Engineer: The site on this single-stranded DNA-binding protein from Bacteroidales mixes exposed hydrophobic side chains with acidic and basic ones, mostly along strands. How does a nanobody cover the greasy parts without stranding a charge? Here are the sequences.

Target: MENWVNKVELRGNVGFDPKLISLEDGGSFIRFSLATNETFKNRKGELHEETVWHNIIAWNGKNIPDFSQIKKGSYLHVTGRIKSVQYQTKSGTERHTYEIIAVSIKLLDRESLE

Starting nanobody: QVQLQESGGGLVQPGGSLRLSCAASGFTWFADLWRWYRQAPGEEREFVAFILVFGWYENYADSVKGRFTISRDNGKNTLYLQMNSLKPEDTAVYFCVAYNIFGGESWGQGTQVTVSS

Co-folded model of the target and the binder:
Amino acid sequence: MENWVNKVELRGNVGFDPKLISLEDGGSFIRFSLATNETFKNRKGELHEETVWHNIIAWNGKNIPDFSQIKKGSYLHVTGRIKSVQYQTKSGTERHTYEIIAVSIKLLDRESLE
Amino acid sequence: QVQLQESGGGLVQPGGSLRLSCAASGFTWFADLWRWYRQAPGEEREFVAFILVFGWYENYADSVKGRFTISRDNGKNTLYLQMNSLKPEDTAVYFCVAYNIFGGESWGQGTQVTVSS
Repeated sequence: MENWVNKVELRGNVGFDPKLISLEDGGSFIRFSLATNETFKNRKGELHEETVWHNIIAWNGKNIPDFSQIKKGSYLHVTGRIKSVQYQTKSGTERHTYEIIAVSIKLLDRESLE
Repeated sequence: QVQLQESGGGLVQPGGSLRLSCAASGFTWFADLWRWYRQAPGEEREFVAFILVFGWYENYADSVKGRFTISRDNGKNTLYLQMNSLKPEDTAVYFCVAYNIFGGESWGQGTQVTVSS
């Protein structure tokens, strides 16, 4: 048992068409965005909806479906871990973002959620 | 748009070393993948090495494995290629390539490496 936990669990829909990247040693990974929608009440009691976009990276592997099955609009259950990424904008401003490195991905049918 | 500029090429004797740099500018997003390619006169472009931005993962063409090391410095938006134990067959123009899912592939203009006695 490690002294740390880095675990993410998400359920949502793929946004833009995923990108498959092939490597010269025969490996490959897929990158896509996943939208999660959340409803909440603000301080005035009004219902609002917020969409959060997550950047997902997945290697081909045991608990990852064939990449051809992951398309824009696919409904997925994703588990993975957060990785911080640092980069610089063209204006020179340092920025931080994060990516989710998937450990498992399951394609969902909305009927299966009953 | 990403602009890439290689540097560090030159003339070196067999057995020598060079360190190539590739400076990137114009990033609004980080690159997912960096590659080095090379092209000798009259030849097709040849893969040399790649490195994943989000990972501890890199790999090399068999012809350079053990002699070349790819690396990067995220704070400087710079890719490197350390080339040791250079051989005449390493003579080529070396190109860096950055892939970004939003911007596709971007190529540098290349830097000449010549290994000759």

Analyst: Every structure and binding effect here, however believable, is computed rather than measured. Numbering runs sequentially along each chain, with no antibody scheme. At the start, the binder's CDR2 covers target Leu23, Phe29, Ile57 and Trp59, CDR1 reaches target Arg31 and Glu24, and CDR3 lies near target Ile21 and Arg31.

Engineer: What does p.Gly55Gln do in CDR2?

Analyst: The calculation disfavors it. Binder Gly55 only grazes target Lys83, and with glutamine there is no dependable model of the complex. A long side chain may fit poorly here, but the contacts do not settle it.

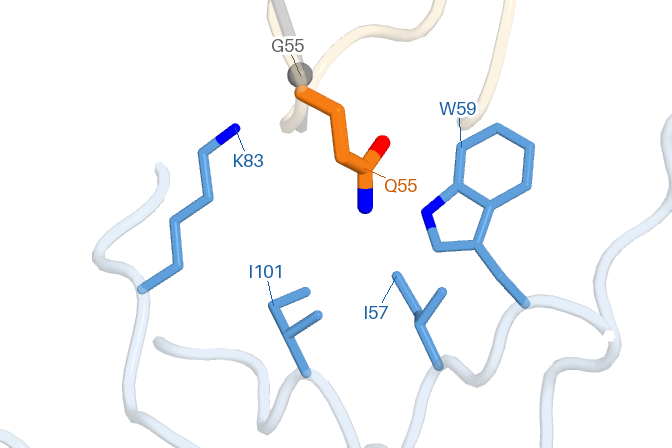
p.Gly55Gln laid onto the earlier pose near target Trp59 and Lys83, with the old side chain gray, the new one orange and target residues blue. Here and below, any dashes link polar atoms that lie close in one sampled model; the text goes by what most predictions agree on, which may be fewer bonds.

Engineer: And p.Phe50Leu, also in CDR2?

Analyst: Predicted affinity is lower. Binder Phe50 rests against target Leu23 and Asp25, and the leucine candidate cannot be placed reliably. Leucine is still hydrophobic, so the ring's breadth probably matters.

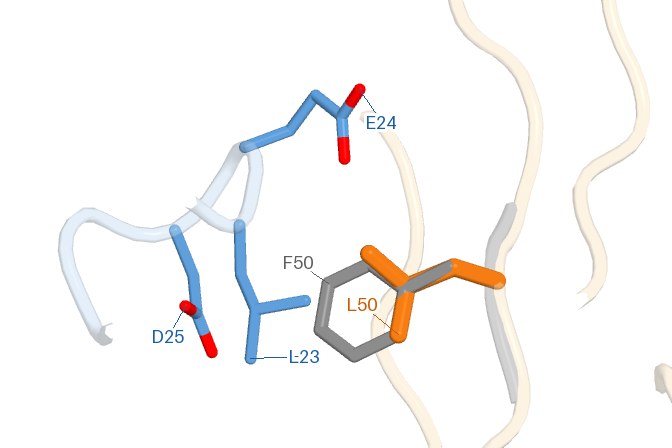
p.Phe50Leu laid onto the earlier pose beside target Leu23, Glu24 and Asp25.

Engineer: What about p.Phe27Trp in CDR1?

Analyst: It is predicted to be harmless, with no real gain. Binder Phe27 skims target Gln88 and Thr89, whereas tryptophan lies against Tyr87 and Gln88. The pose shifts: binder Trp29 and Val53 pick up target Gln86 and Lys83, while binder Phe30 loses target Tyr87 and Thr97. These changes seem to cancel, and the starting sequence remains the working design.

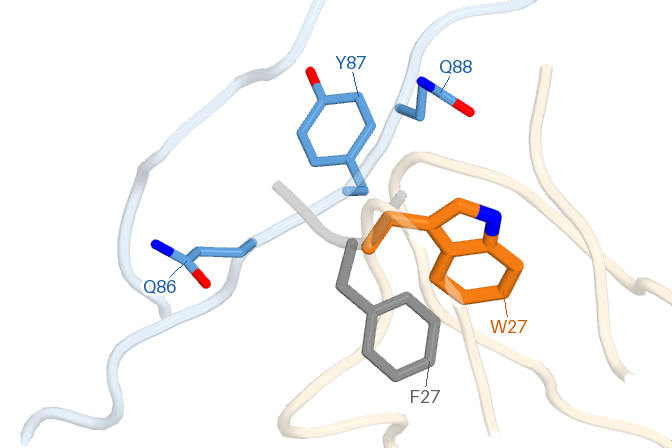
p.Phe27Trp near target Gln86, Tyr87 and Gln88, with the old binder laid onto the new pose.

Engineer: How does p.Asn59Lys fare in CDR2?

Analyst: It is expected to be a weaker binder. Binder Asn59 hydrogen-bonds to target Asp25, and with lysine the placement becomes uncertain. A positive charge near an acid looks attractive, but the short amide may supply a geometry that lysine cannot.

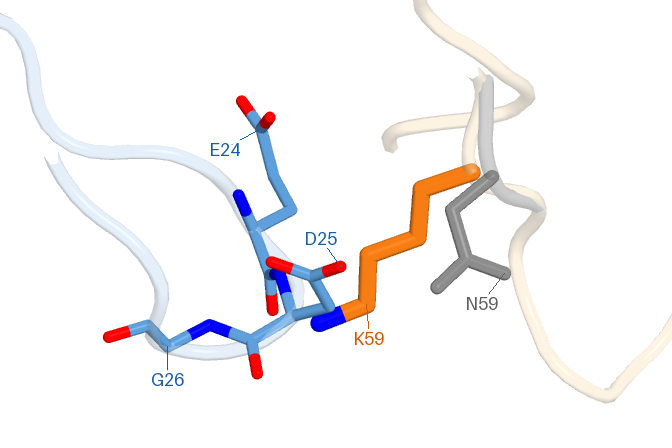
p.Asn59Lys laid onto the earlier pose near target Glu24, Asp25 and Gly26.

Engineer: And p.Phe30His in CDR1?

Analyst: This candidate is superior by the score and becomes the working design. Binder Phe30 touches target Arg31, Val85, Tyr87, Thr97 and Glu99. Histidine gives up Arg31, keeps Val85, Tyr87 and Thr97, and hydrogen-bonds to Glu99. A polar ring plausibly suits this mixed patch, offering a flat face to the nonpolar groups and a donor to the acid.

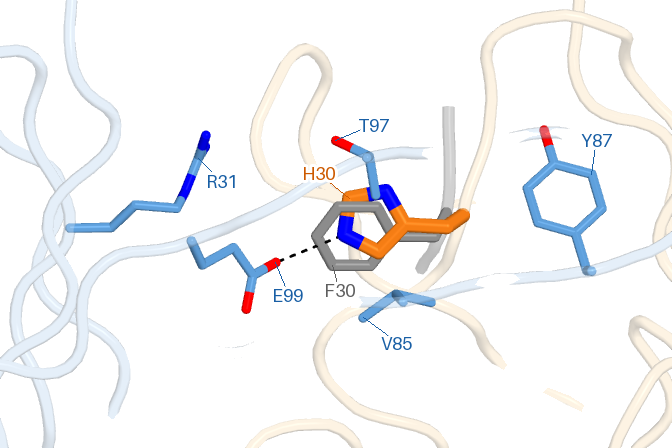
p.Phe30His among target Arg31, Val85, Tyr87, Thr97 and Glu99.

Engineer: What happens with p.His30Val + p.Leu52Met, spanning CDR1 and CDR2?

Analyst: The pair is predicted to be harmful. Binder Val30 keeps target Val85 and Tyr87 but loses Thr97 and the Glu99 hydrogen bond. Binder Met52 keeps target Phe29 and Trp59 but not Leu23. Binder Arg35 also loses its bond to the backbone of target Ser22. New contacts from binder Phe54 to target Glu99 and binder Trp56 to target Lys83 apparently do not compensate. Either mutation could be responsible.

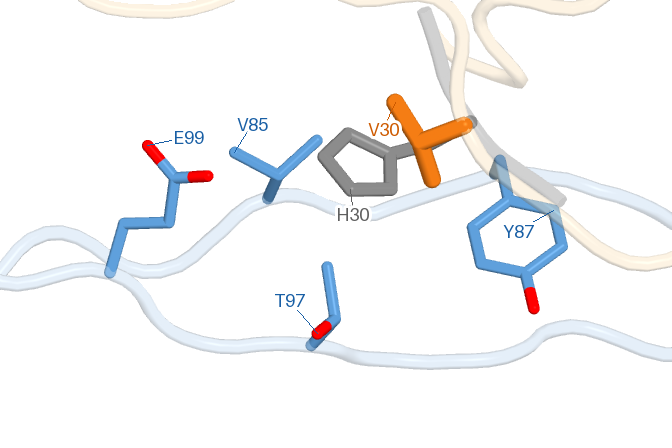
p.His30Val beside target Val85, Tyr87, Thr97 and Glu99.

Engineer: And p.Leu52Val + p.Ile101Trp, in CDR2 and CDR3?

Analyst: Predicted affinity is higher, and both mutations enter the working design. Binder Val52 retains leucine's contacts with target Leu23, Phe29 and Trp59. Binder Ile101 touches target Arg31, while tryptophan adds Asn55, Ile57 and a backbone hydrogen bond to Arg31. An indole can lie well against arginine, though the credit cannot be divided between the mutations. The gain comes despite binder His30, Tyr37 and Tyr99 losing target Thr97, Glu24 and Ile21, respectively.

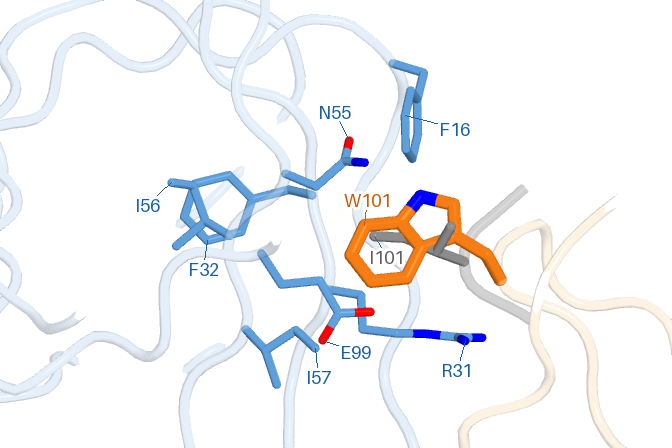
p.Ile101Trp near target Arg31, Asn55 and Ile57.

Engineer: Does p.Val53Ile in CDR2 change anything?

Analyst: Predicted affinity is about the same, so valine stays. Binder Val53 only brushes target Lys83, and isoleucine finds no lasting partner. The extra carbon seems to have nothing to cover.

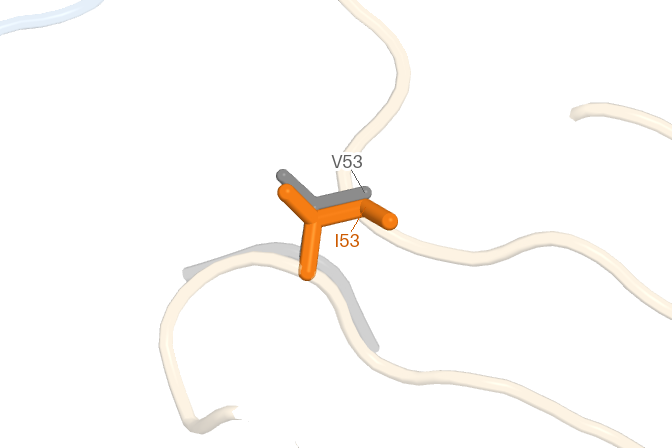
p.Val53Ile, with no target residue close enough to be drawn.

Engineer: What of p.Phe54His + p.Tyr57Leu, both in CDR2?

Analyst: The calculation strongly disfavors them. Binder Phe54 nestles among target Phe29, Ile57, Trp59, Lys83 and Ile101, while binder Tyr57 leans on target Trp59 and Asp25, hydrogen-bonding to the latter. The candidate has no trustworthy bound arrangement. Histidine brings polarity into a largely hydrophobic patch and leucine removes a ring and its hydroxyl, so either could do the damage.

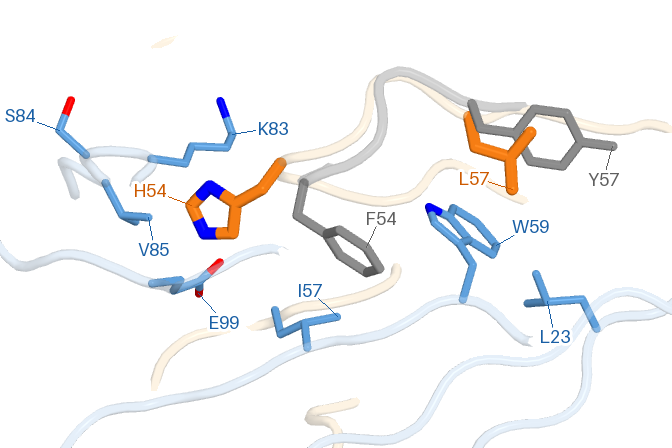
p.Phe54His + p.Tyr57Leu laid onto the earlier pose near target Leu23, Ile57, Trp59 and Lys83.

Engineer: And p.Phe27Tyr + p.Gly103Leu, in CDR1 and CDR3?

Analyst: The candidate is roughly level by the score and is not kept. Binder Phe27 now has a backbone-to-backbone hydrogen bond with target Lys90, which tyrosine trades for simple contact. Binder Gly103 skims target Lys19 and Arg31, and leucine holds no steady contact. Binder Thr28, Tyr37 and Tyr99 gain target Gln88, Glu24 and Ile21, respectively, without net benefit. Both mutated positions look peripheral.

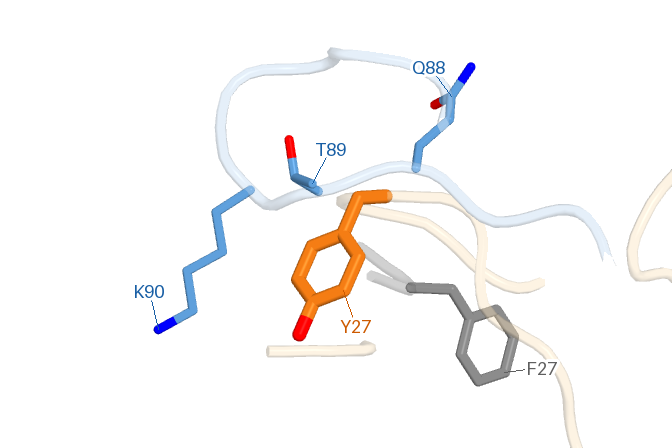
p.Phe27Tyr near target Gln88, Thr89 and Lys90, with the old binder laid onto the new pose.

Engineer: What does p.Val53Thr do in CDR2?

Analyst: The calculation is indifferent, and valine remains. Threonine grazes target Lys83 just as valine does, although binder Trp29 gains target Thr97 and binder Trp101 gains target Phe32. With both a larger and a more polar residue tolerated, binder position 53 appears to contribute little.

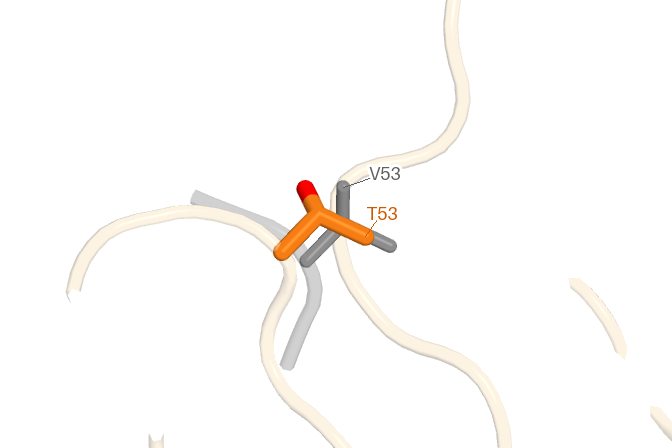
p.Val53Thr, with no target residue near enough to appear.

Engineer: How about p.Trp29Phe + p.Arg35Leu in CDR1?

Analyst: Predicted affinity is far lower. Binder Trp29 hardly reaches target Tyr87, but binder Arg35 forms a salt bridge with target Glu24 and a hydrogen bond to the Ser22 backbone. Leucine can do neither, and no convincing complex emerges. Losing arginine is the likelier cause, though this pair does not isolate it.

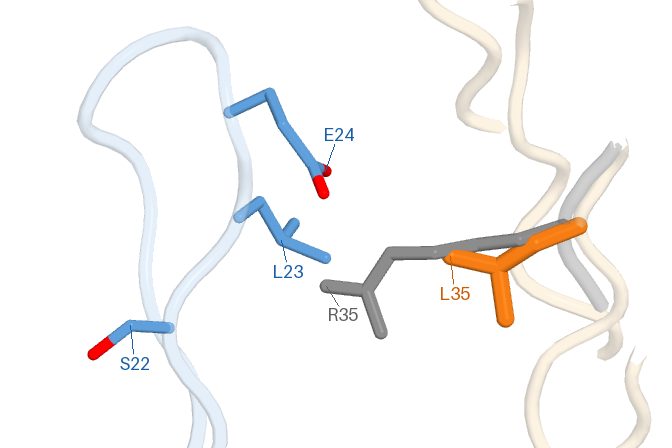
p.Arg35Leu laid onto the earlier pose beside target Ser22, Leu23 and Glu24.

Engineer: And p.Gly26Leu + p.Phe50Asp, in CDR1 and CDR2?

Analyst: This is expected to be a much weaker binder. Binder Gly26 only skirts target Lys90, while binder Phe50 covers target Leu23 and Asp25. The candidate's placement is unreliable. Aspartate would remove that cover and bring a negative charge toward an acidic loop. This fits the earlier result for leucine at position 50, but the glycine mutation may contribute too.

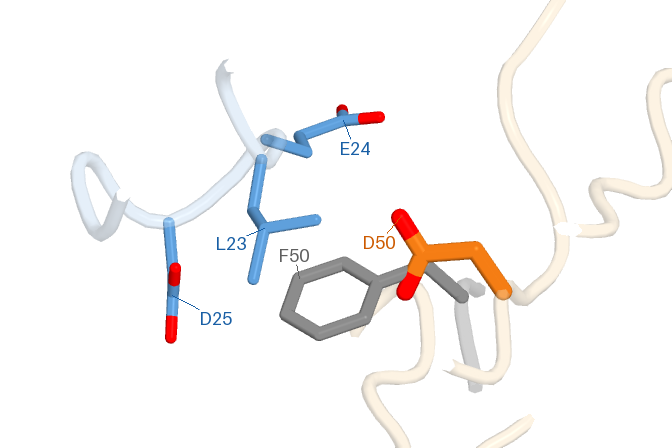
p.Phe50Asp beside target Leu23, Glu24 and Asp25.

Engineer: What comes of p.Asp32Asn + p.Asn59Leu, again in CDR1 and CDR2?

Analyst: The candidate is far inferior by the score. Binder Asp32 forms a salt bridge with target Arg31, and binder Asn59 hydrogen-bonds to target Asp25. The mutations remove the charge behind one interaction and the amide behind the other, and the model no longer settles on a credible complex. Their shares cannot be separated.

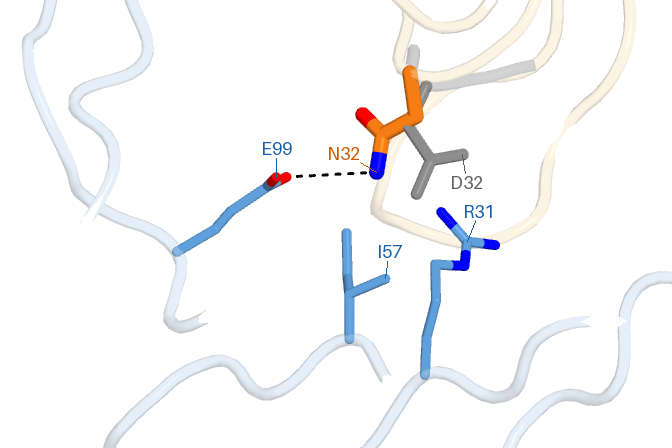
p.Asp32Asn near target Arg31, Ile57 and Glu99.

Engineer: And p.Asp32Ser by itself?

Analyst: It is predicted to be harmful. The salt bridge to target Arg31 dwindles to a glancing contact, although binder Tyr37 regains its hydrogen bond to target Glu24. Binder Asp32 sits close to the like charge of target Glu99, so neutralizing it might seem useful. The attraction to Arg31 apparently outweighs that repulsion.

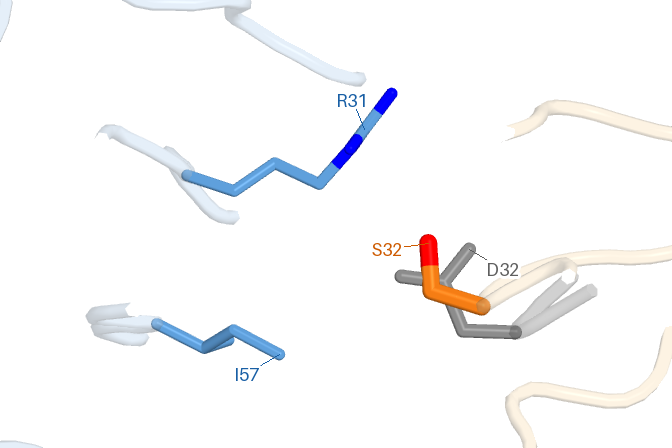
p.Asp32Ser near target Arg31 and Ile57.

Engineer: What does p.Val52Glu do in CDR2?

Analyst: Predicted affinity drops steeply. Binder Val52 sits against target Leu23, Phe29 and Trp59, and glutamate leaves the binding mode unresolved. A carboxylate among these side chains would probably shed water without finding an opposite charge.

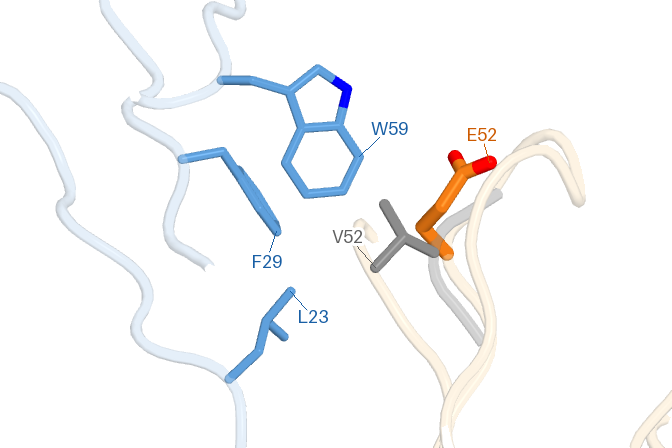
p.Val52Glu laid onto the earlier pose among target Leu23, Phe29 and Trp59.

Engineer: And p.Phe54Met in the same loop?

Analyst: The calculation disfavors it heavily. Methionine keeps target Lys83 and Ile101 but loses Phe29, Ile57 and Trp59. As a lone mutation, it suggests that hydrophobicity is not enough at binder position 54. The patch seems to need a broad, rigid ring to span it.

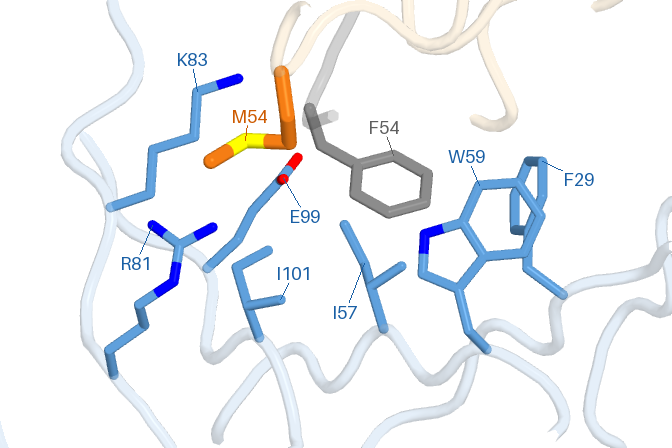
p.Phe54Met among target Phe29, Ile57, Trp59, Lys83 and Ile101.

Engineer: How does p.Gly55Asp fare in CDR2?

Analyst: It is expected to be a stronger binder, and it becomes the working design. Binder Gly55 by now just brushes target Trp59, whereas aspartate rests against it and forms a hydrogen bond, plausibly with the indole NH. Binder Tyr37 and Tyr99 also regain target Glu24 and Ile21. Given the glutamine result, a short, charged acceptor may be what fits, though glutamine was tried in an earlier background.

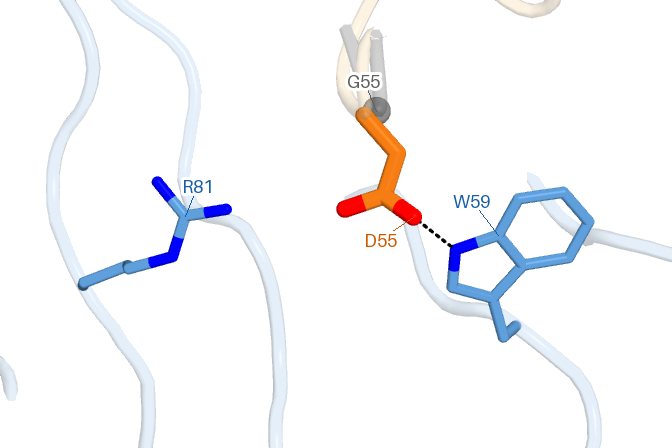
p.Gly55Asp beside target Trp59 and Arg81.

Engineer: And p.Arg35Gly in CDR1?

Analyst: It is predicted to be very harmful. Glycine can supply neither the salt bridge to target Glu24 nor the side-chain bond to the Ser22 backbone, and the complex is no longer modelled with confidence. This isolates binder Arg35 as important, although glycine might also loosen the nanobody's own structure.

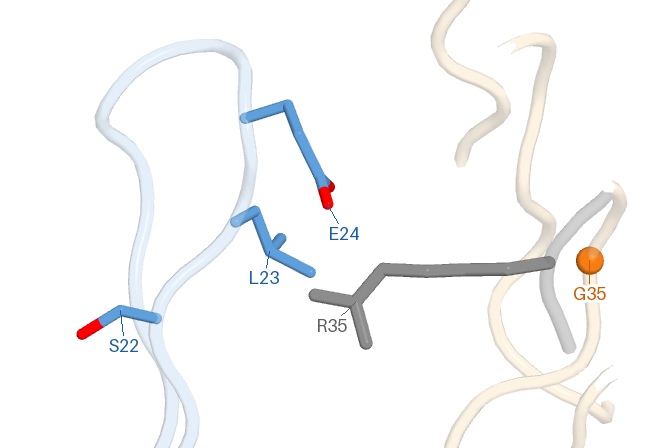
p.Arg35Gly laid onto the earlier pose beside target Ser22, Leu23 and Glu24.

Engineer: Which design comes out best overall?

Analyst: The one carrying p.Phe30His + p.Leu52Val + p.Gly55Asp + p.Ile101Trp. It is far superior to the start by the score, and its interface is predicted with confidence.

Final nanobody: QVQLQESGGGLVQPGGSLRLSCAASGFTWHADLWRWYRQAPGEEREFVAFIVVFDWYENYADSVKGRFTISRDNGKNTLYLQMNSLKPEDTAVYFCVAYNWFGGESWGQGTQVTVSS

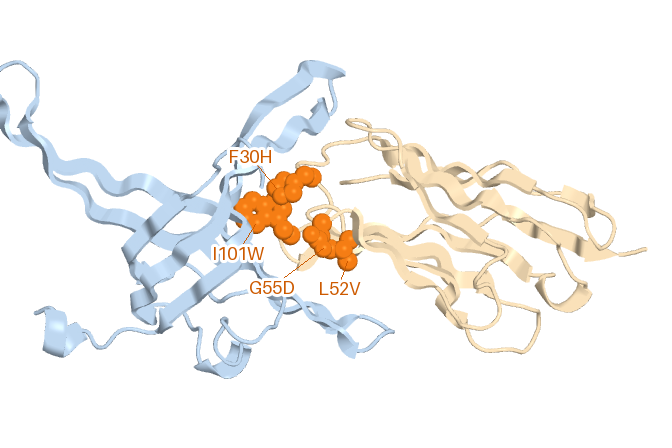
The whole final complex, with the target pale blue, the binder pale orange and the side chains that differ from the start as orange spheres.

Engineer: So what does this target want from a binder?

Analyst: The predictions favor a hydrophobic center bordered by well-matched polar groups. Against target Leu23, Phe29, Ile57 and Trp59, they favor aromatic rings at binder positions 50 and 54 and a compact nonpolar residue at 52. Around that center, they favor binder Arg35 for target Glu24 and Ser22, binder Asp32 for target Arg31, and binder Asp55 for target Trp59. Target Asp25 takes hydrogen bonds from binder Asn59 and Tyr57, though the tyrosine is never changed alone.

Binder His30 is favored, as is Trp101 together with Val52, but their contacts are less settled. In the final model, His30 keeps only target Val85 and Trp101 only its packing against target Arg31, so their earlier hydrogen bonds should not be relied on. Binder positions 27 and 53 offer little with the residues tried.

The predictions argue against replacing the central rings with flexible side chains, putting charge into the hydrophobic patch, or removing either salt bridge. They also argue against the longer polar residues tried at binder positions 55 and 59, where reach and geometry seem to count alongside charge.